The target is an Antitoxin SocA-like Panacea domain-containing protein from Cyanophyceae.

Target sequence: MSHQPNIKRISEVIALILRLMGGYIFAKTKLVKIVYLLDVIQARQGNKNFSTAIYKSYYYGPYSDDIDDAINLLTDFGYVEIGQESRFDGNTYYTFTLKDTPCFGELSQKEKNDISQDISQFRDIKLKQILEVVYSTKEYDNTQFGEEVKL

Starting minibinder sequence: MNEELKKLWKELQKLLKEIRQNFVLLEVALDDGDIKYAIEKAEEIVEYSKEFIETAKKIIEVLKKMQ

Here is the predicted structure of the unmutated complex.
């Protein structure tokens, strides 16, 4: 049986991560990689498919179209505001600001507590450190470019 | 496919992945202004590129034997 992504559940996960990170995340890559690491942590504890996002090995590491769809849902309904910030080499990054918390009923209180516990270790970590952790995960390290990351 | 060729192809794919990962880290390091870390990642790219070239040459040798 194939698993189907639950975009409302992924949206609640993202919104909770944003809240736990102080209501703001700089760079989409950071947001996506934190969701990935949450799913890895939960899968290793026996909670397979925790967010329901499906990941592929891509240019910046694990990537998911399902997370993009969840971000679109969050922005379309006004829960998240996307901004842009330029860096000194002309690079522009998306920023994510939590405006309101969705209440879709997809996360139990236990699951919210699990997310809070898992995410606490990433609160003060820079993007390069998160990427180093992501690249070192066996789930991603064992995945060839373009292929699905098996959690 | 030839078993040696399969092994070399997997090696080449792994090396390309390592180069890309270090390129991303280099990009982030330059954005952060972390010059020391940027040098380290650039050096990793050089070393993996050398291995990439060596593996590609072995693939050429194997393919020539299959003609």
């Amino acid at each position: 049986m194939s698993h189907q992504p639950n975009i409302k559940r992924i949206s609640e996960v993202i919104a909770l991560i944003l809240r736990l990170m102080g209501g703001y995340i700089f760079a989409k890559t950071k947001l996506v990689k934190i969701v990935y690491l949450l799913d890895v942590i939960q899968a290793r504890q026996g909670n397979k498919n925790f967010s329901t996002a499906i990941y592929k090995s891509y240019y910046y590491g694990p990537y998911s179209d399902d997370i993009d769809d969840a971000i679109n849902l969050l922005t379309d309904f006004g829960y998240v505001e996307i901004g842009q910030e330029s860096r000194f080499d002309g690079n522009t990054y998306y920023t994510f600001t939590l405006k309101d918390t969705p209440c879709f009923g997809e996360l139990s209180q236990k699951e919210k507590n699990d997310i809070s516990q898992d995410i606490s270790q990433f609160r003060d970590i820079k993007l390069k450190q998160i990427l180093e952790v992501v690249y070192s995960t066996k789930e991603y390290d064992n995945t060839q470019f373009g292929e699905e990351v098996k959690l | 496919m030839n078993e040696e060729l399969k092994k070399l192809w997997k090696e080449l794919q792994k090396l390309l992945k390592e180069i890309r990962q270090n390129f991303v880290l280099l990009e982030v390091a330059l954005d952060d202004g972390d010059i020391k870390y940027a040098i380290e990642k650039a050096e990793e790219i050089v070393e993996y590129s050398k291995e990439f070239i060596e593996t590609a040459k072995k693939i050429i040798e194997v393919l020539k034997k299959m003609q």

Nothing here is measured: all structures and effects on binding are computed predictions.

The first step applies Q13→L/L25→V to the starting binder. Q13 grazes target Q144, while L25 rests against target L131, E132 and Y135. Compared with the template, meaning the best design so far, the variant is predicted to bind worse. The model cannot place it reliably. Valine may be too short to fill leucine's place, though the two changes are not separated.

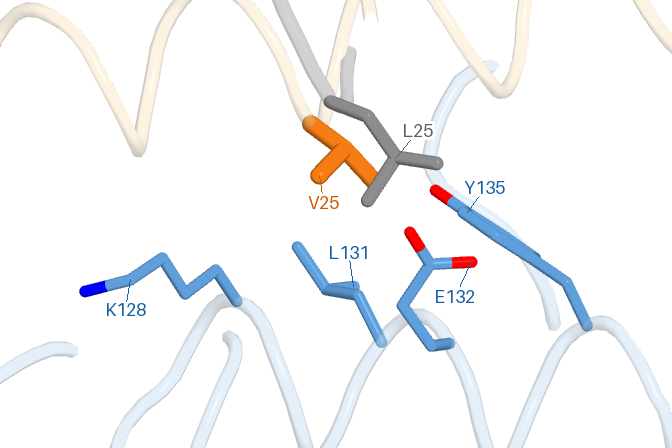
L25→V beside target K128, L131, E132 and Y135, with the old side chain gray, the new one orange and target residues blue. Here and below, any dashes link polar atoms that lie close in one sampled model; the description keeps to bonds found in a majority of the models.

Y37→T replaces a tyrosine on the binder's second helix that lies against target K128 and E132 and hydrogen-bonds to the latter. The change is expected to weaken binding, and no dependable pose emerges. Threonine keeps a hydroxyl but probably lacks the reach and broad face of the ring.

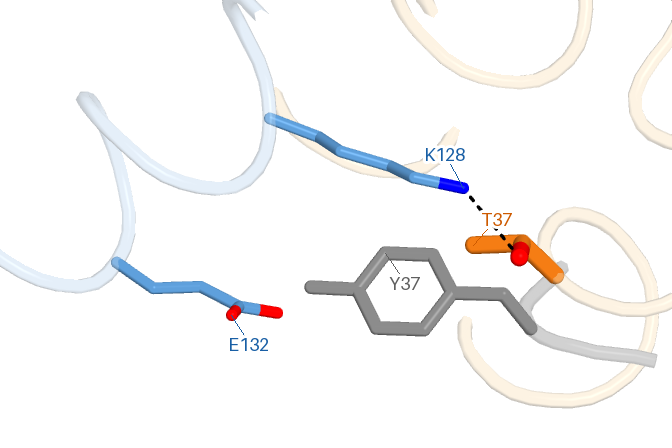
Y37→T with target K128 and E132.

In V28→W/E51→K, the valine touches target L127 and K128, and the glutamate has no lasting contact. With these changes, predicted binding goes up, and the variant becomes the template. W28 keeps both contacts and adds target F26, Y93 and L131, while K51 stays out of the interface. Binder E27 takes over D31's hydrogen bond to target Y93. The large ring plausibly fills a hydrophobic patch, although the added positive charge could also contribute.

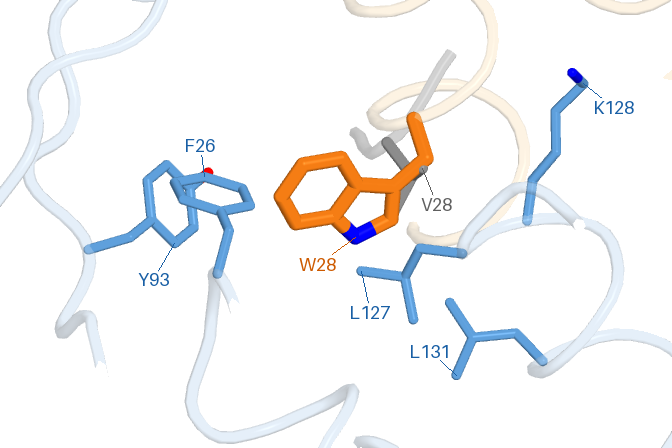
V28→W among target F26, Y93, L127, K128 and L131.

E27→H alters a glutamate that hydrogen-bonds to target Y93 but sits near the like-charged target D89. It counts as a predicted upgrade to binding and is kept. Histidine preserves the hydrogen bond and leans on target F88. Relief of charge repulsion is a likely part of the gain.

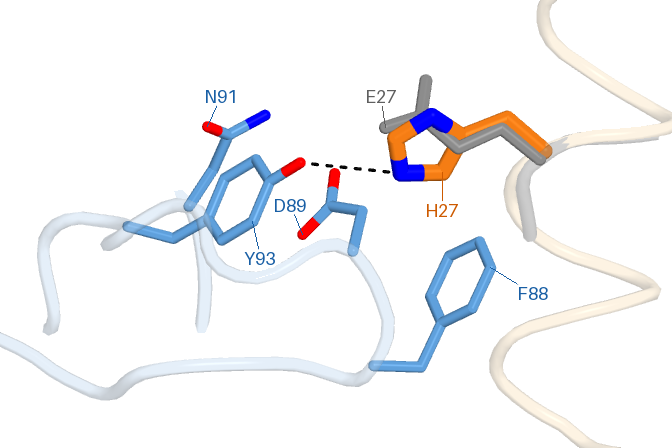
E27→H with target F88, D89, N91 and Y93.

R20→M/Q21→L/V24→M changes residues resting on target Y59, Y135 and Y60, respectively. Once the binder acquires them, the modelled complex is less stable. Yet each keeps its partner and gains another target tyrosine: M20 reaches Y60, L21 reaches Y140 and M24 reaches Y135. The contacts do not explain the loss.

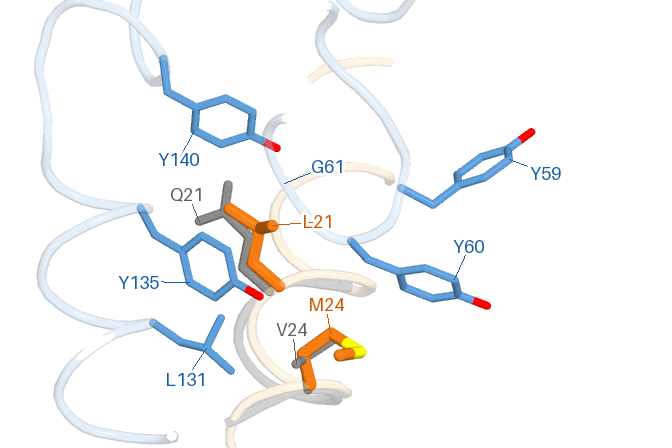
Q21→L and V24→M near target Y59, Y60, Y135 and Y140.

Next comes K17→Q/L25→F. K17 lies on target Y140 and hydrogen-bonds to the backbone of Y140, D141 and T143; L25 nestles among target K128, L131, E132 and Y135. Against the template, predicted binding is far worse, and the binder's placement becomes uncertain. Phenylalanine may crowd a site that fits leucine, but the loss of lysine is a confounder.

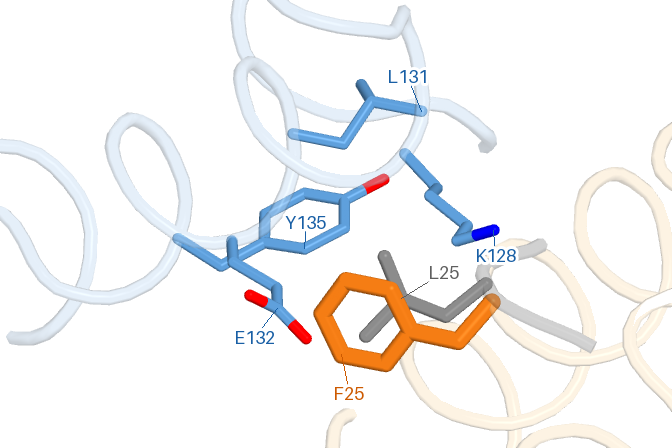
L25→F among target K128, L131, E132 and Y135.

K17→Q/D31→Y pairs the same lysine change with replacement of an aspartate that now touches target F88 and forms a salt bridge with target R87. The pair is expected to weaken binding. Q17 hydrogen-bonds to target Y140, and Y31 lies against target F26 and R87, hydrogen-bonding to the arginine. Binder H27 and L30 leave target F88. The new contacts, including a salt bridge from binder K14 to target D141, apparently fail to repay those lost.

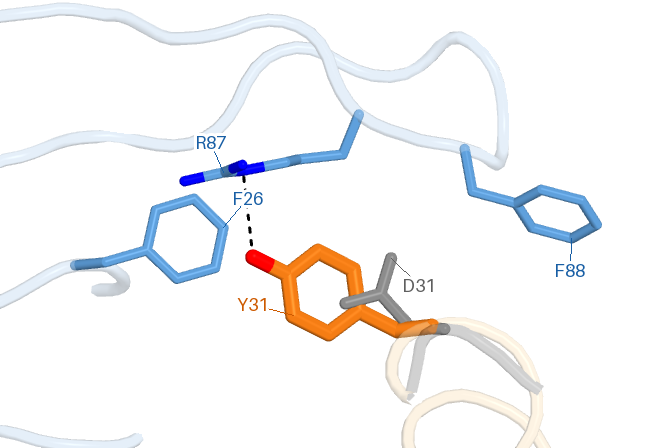
D31→Y with target F26, R87 and F88.

D32→L removes an aspartate that touches target K126 and pairs with target K128. With leucine there, predicted binding falls sharply, and no trustworthy pose remains. A hydrophobic side chain cannot balance the neighboring lysines, which likely explains the cost.

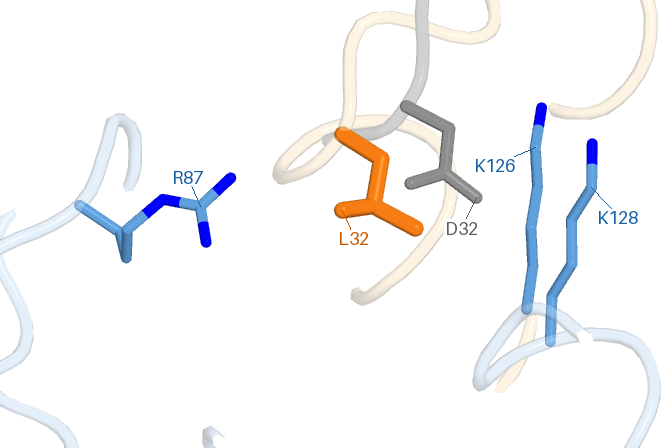
D32→L near target R87, K126 and K128.

K17→Q/A29→G changes the lysine that bonds to the target backbone at Y140, D141 and T143, plus an alanine that brushes target K128. This is a predicted upgrade and becomes the template. Q17 only skims target Y140, G29 still brushes K128, and binder D32 leaves target K126. These contacts offer no explanation, and neither change can be credited alone.

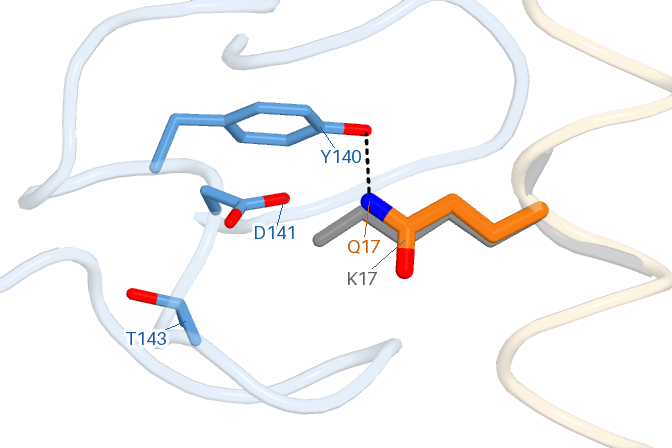
K17→Q with target Y140, D141 and T143.

In F23→H/D31→Y, the phenylalanine has no persistent partner, while the aspartate contacts target R87 and F88. The modelled complex is about as stable as before, so the template stays. H23 rests on target Y59 and hydrogen-bonds to it. Y31 touches target F26, R87 and F88, trading the salt bridge for a hydrogen bond, while binder H27 and L30 lose F88. Gains and losses seem to cancel.

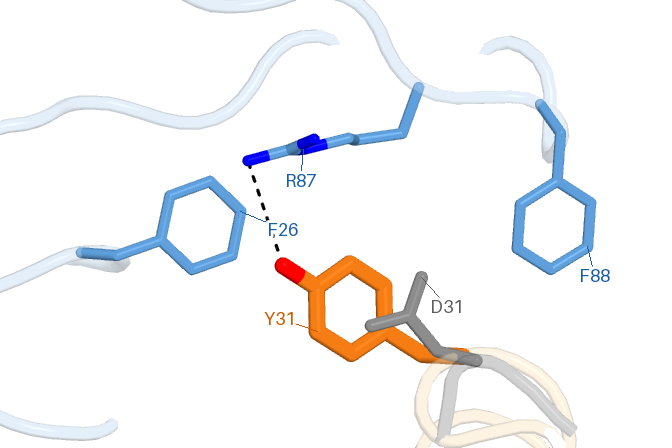
D31→Y beside target F26, R87 and F88.

Q17→L/D31→G/Y37→F alters the light touch on target Y140, the salt bridge to target R87 and the tyrosine against target K128 and E132. Its binding is predicted to be far worse than the template's. L17 and G31 make only glancing contacts, and F37 keeps K128 but loses E132. Giving up both the salt bridge and the hydroxyl's hydrogen bond is a plausible cause.

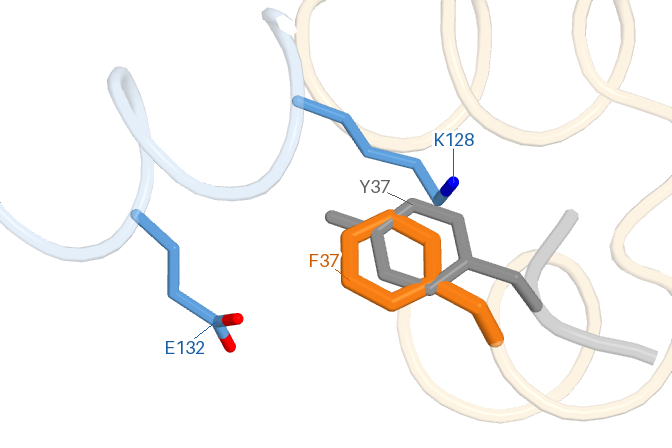
Y37→F with target K128 and E132.

Q21→N/F23→H/D31→Y changes the glutamine lying on target Y135, the unengaged phenylalanine and the aspartate paired with target R87. The combination is expected to improve binding and is carried forward. H23 again bonds to target Y59, and Y31 engages target F26 and R87. N21 keeps Y135 and hydrogen-bonds to target Y140, while binder K14 and Q17 bond to the backbone of target D141 and T143, respectively. Since the other two changes were neutral together, asparagine makes the difference in this background, perhaps by letting this polar cluster settle closer.

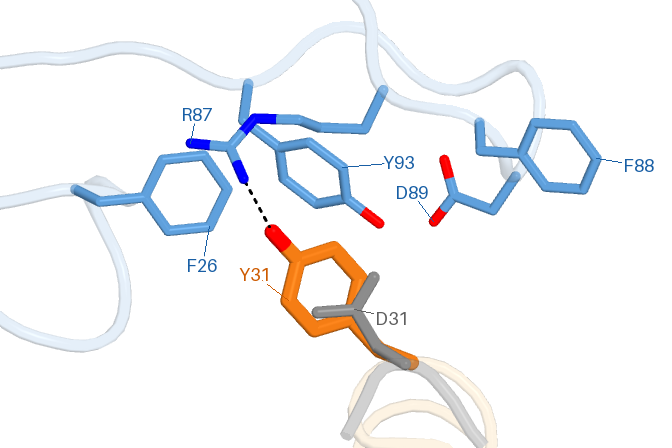
D31→Y with target F26, R87, F88, D89 and Y93.

L25→F/D32→M replaces the leucine amid target K128, L131, E132 and Y135 and the aspartate paired with K128. Predicted binding drops steeply, with no reliable placement. Crowding and a lost salt bridge may both contribute, as each position has featured in an earlier large loss.

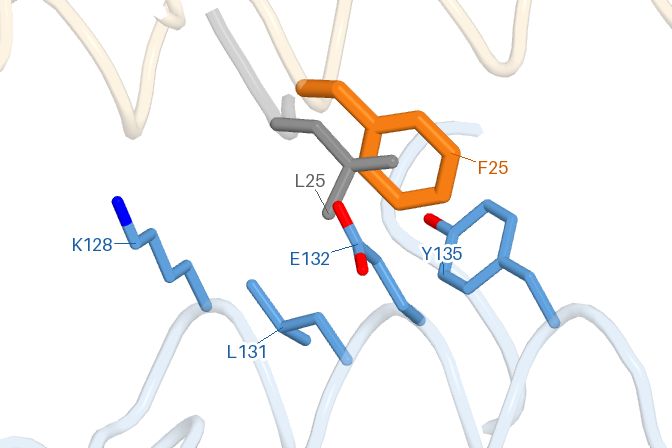
L25→F beside target K128, L131, E132 and Y135.

Y37→R changes the tyrosine spanning target K128 and E132. It amounts to a major predicted downgrade, and the model settles on no convincing pose. Arginine could in principle pair with E132, but it brings positive charge beside K128 and, like threonine, lacks the aromatic ring.

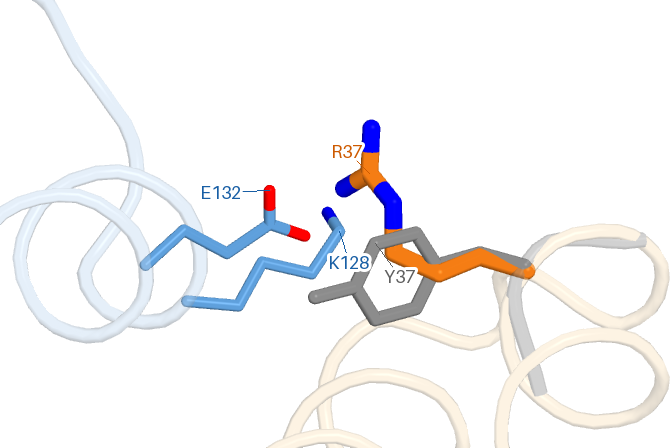
Y37→R, superposed on the earlier design's pose, with target K128 and E132.

In W28→F/K41→L, the tryptophan covers target F26, Y93, L127, K128 and L131, and the lysine pairs with target E132. The modelled complex becomes much less stable. F28 retains L127 and L131 and finds target Y60 but loses the rest, while L41 has no lasting partner. The smaller ring and the missing salt bridge could each be responsible.

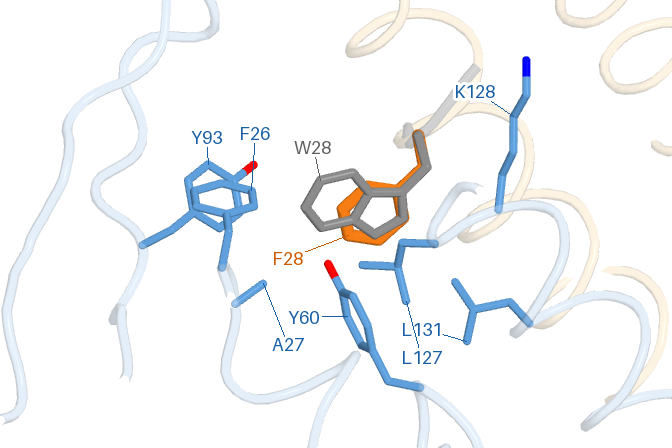
W28→F among target F26, Y60, Y93, L127, K128 and L131.

K14→N/R20→M/H23→V affects K14's salt bridge and backbone bond to target D141, R20's contact with target Y59 and F145, and H23's hydrogen bond to Y59. Predicted binding is worse than the template's. N14 and V23 disengage, and M20 exchanges F145 for target Y60. The lost polar anchors probably matter, though their shares are unknown.

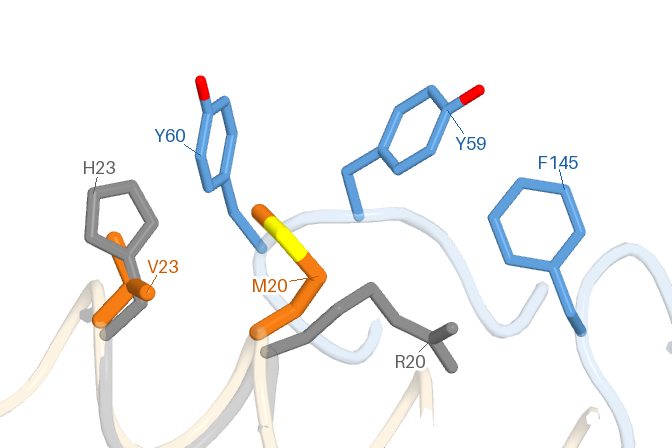
R20→M and H23→V with target Y59, Y60 and F145.

W28→V/Y31→D/E44→L changes the tryptophan on the hydrophobic patch, the tyrosine against target F26 and R87, and a glutamate without steady contacts. The set is expected to weaken binding. V28 reaches only target L127 and K128, and L44 remains unengaged. D31 bonds to target Y93, as binder H27 no longer does, but lies near the acidic target D89. Reduced packing and charge repulsion are both plausible causes.

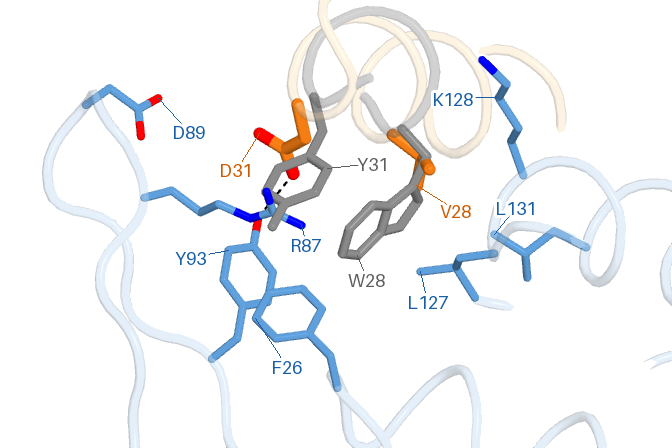
W28→V and Y31→D near target F26, R87, D89, Y93, L127 and L131.

Q17→I/N21→I replaces two amides: Q17 bonds to the backbone of target Y140 and T143, and N21 rests on target Y135 and bonds to Y140. With both isoleucines, predicted binding falls sharply and the pose is unresolved. Their side chains cannot form hydrogen bonds, which this region appears to favor.

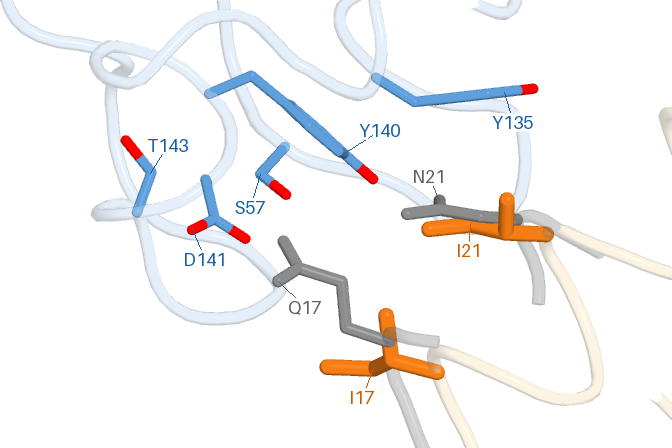
Q17→I and N21→I near target Y135, Y140, D141 and T143.

Q17→N shortens the glutamine that lies on target Y140 and bonds to the nearby backbone. It is a predicted downgrade. N17 merely grazes target T143 and F145; binder K14 loses its backbone bond to target D141, and binder N21 no longer rests on Y140. The shorter amide probably cannot span the gap, loosening its neighbors too.

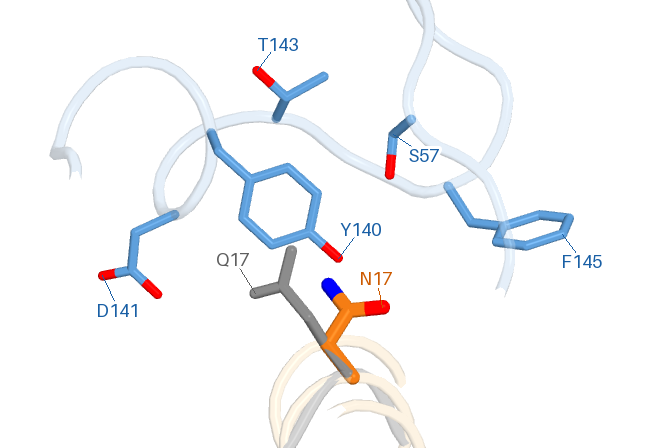
Q17→N with target S57, Y140, D141, T143 and F145.

The best design overall carries K17→Q/Q21→N/F23→H/E27→H/V28→W/A29→G/D31→Y/E51→K. It is predicted to bind far better than the start, with a confidently modelled interface.

Final sequence: MNEELKKLWKELQKLLQEIRNNHVLLHWGLYDGDIKYAIEKAEEIVEYSKKFIETAKKIIEVLKKMQ

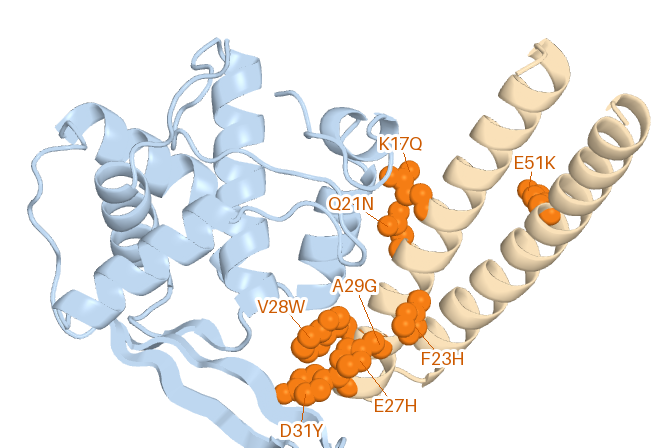
The final complex, with the target pale blue, the binder pale orange and side chains that differ from the start as orange spheres.

For this target, the predictions favor a hydrophobic center on the binder's first helix: tryptophan at 28 over target F26, Y93, L127 and L131, and leucine at 25 against target L131 and Y135. Around it they favor charge matching, with binder D32 and D34 facing target K128, binder K41 facing target E132, and binder Y37 supplying both a ring and a hydroxyl across those two residues.

Toward target Y140, D141 and T143, the favored binder residues are polar and of suitable reach: K14, Q17 and the shorter N21. Binder R20, H23 and V24 cover target Y59, and binder H27 bonds to target Y93 without bringing an acid near target D89. Binder Y31 fits against target F26 and R87, but helps only in one of the combinations tried.

The predictions disfavor replacing Y37 or D32 and shortening Q17. On the weaker evidence of combined changes, they also disfavor shrinking W28, resizing L25 and exchanging the polar rim for hydrophobic side chains, even when that adds contacts.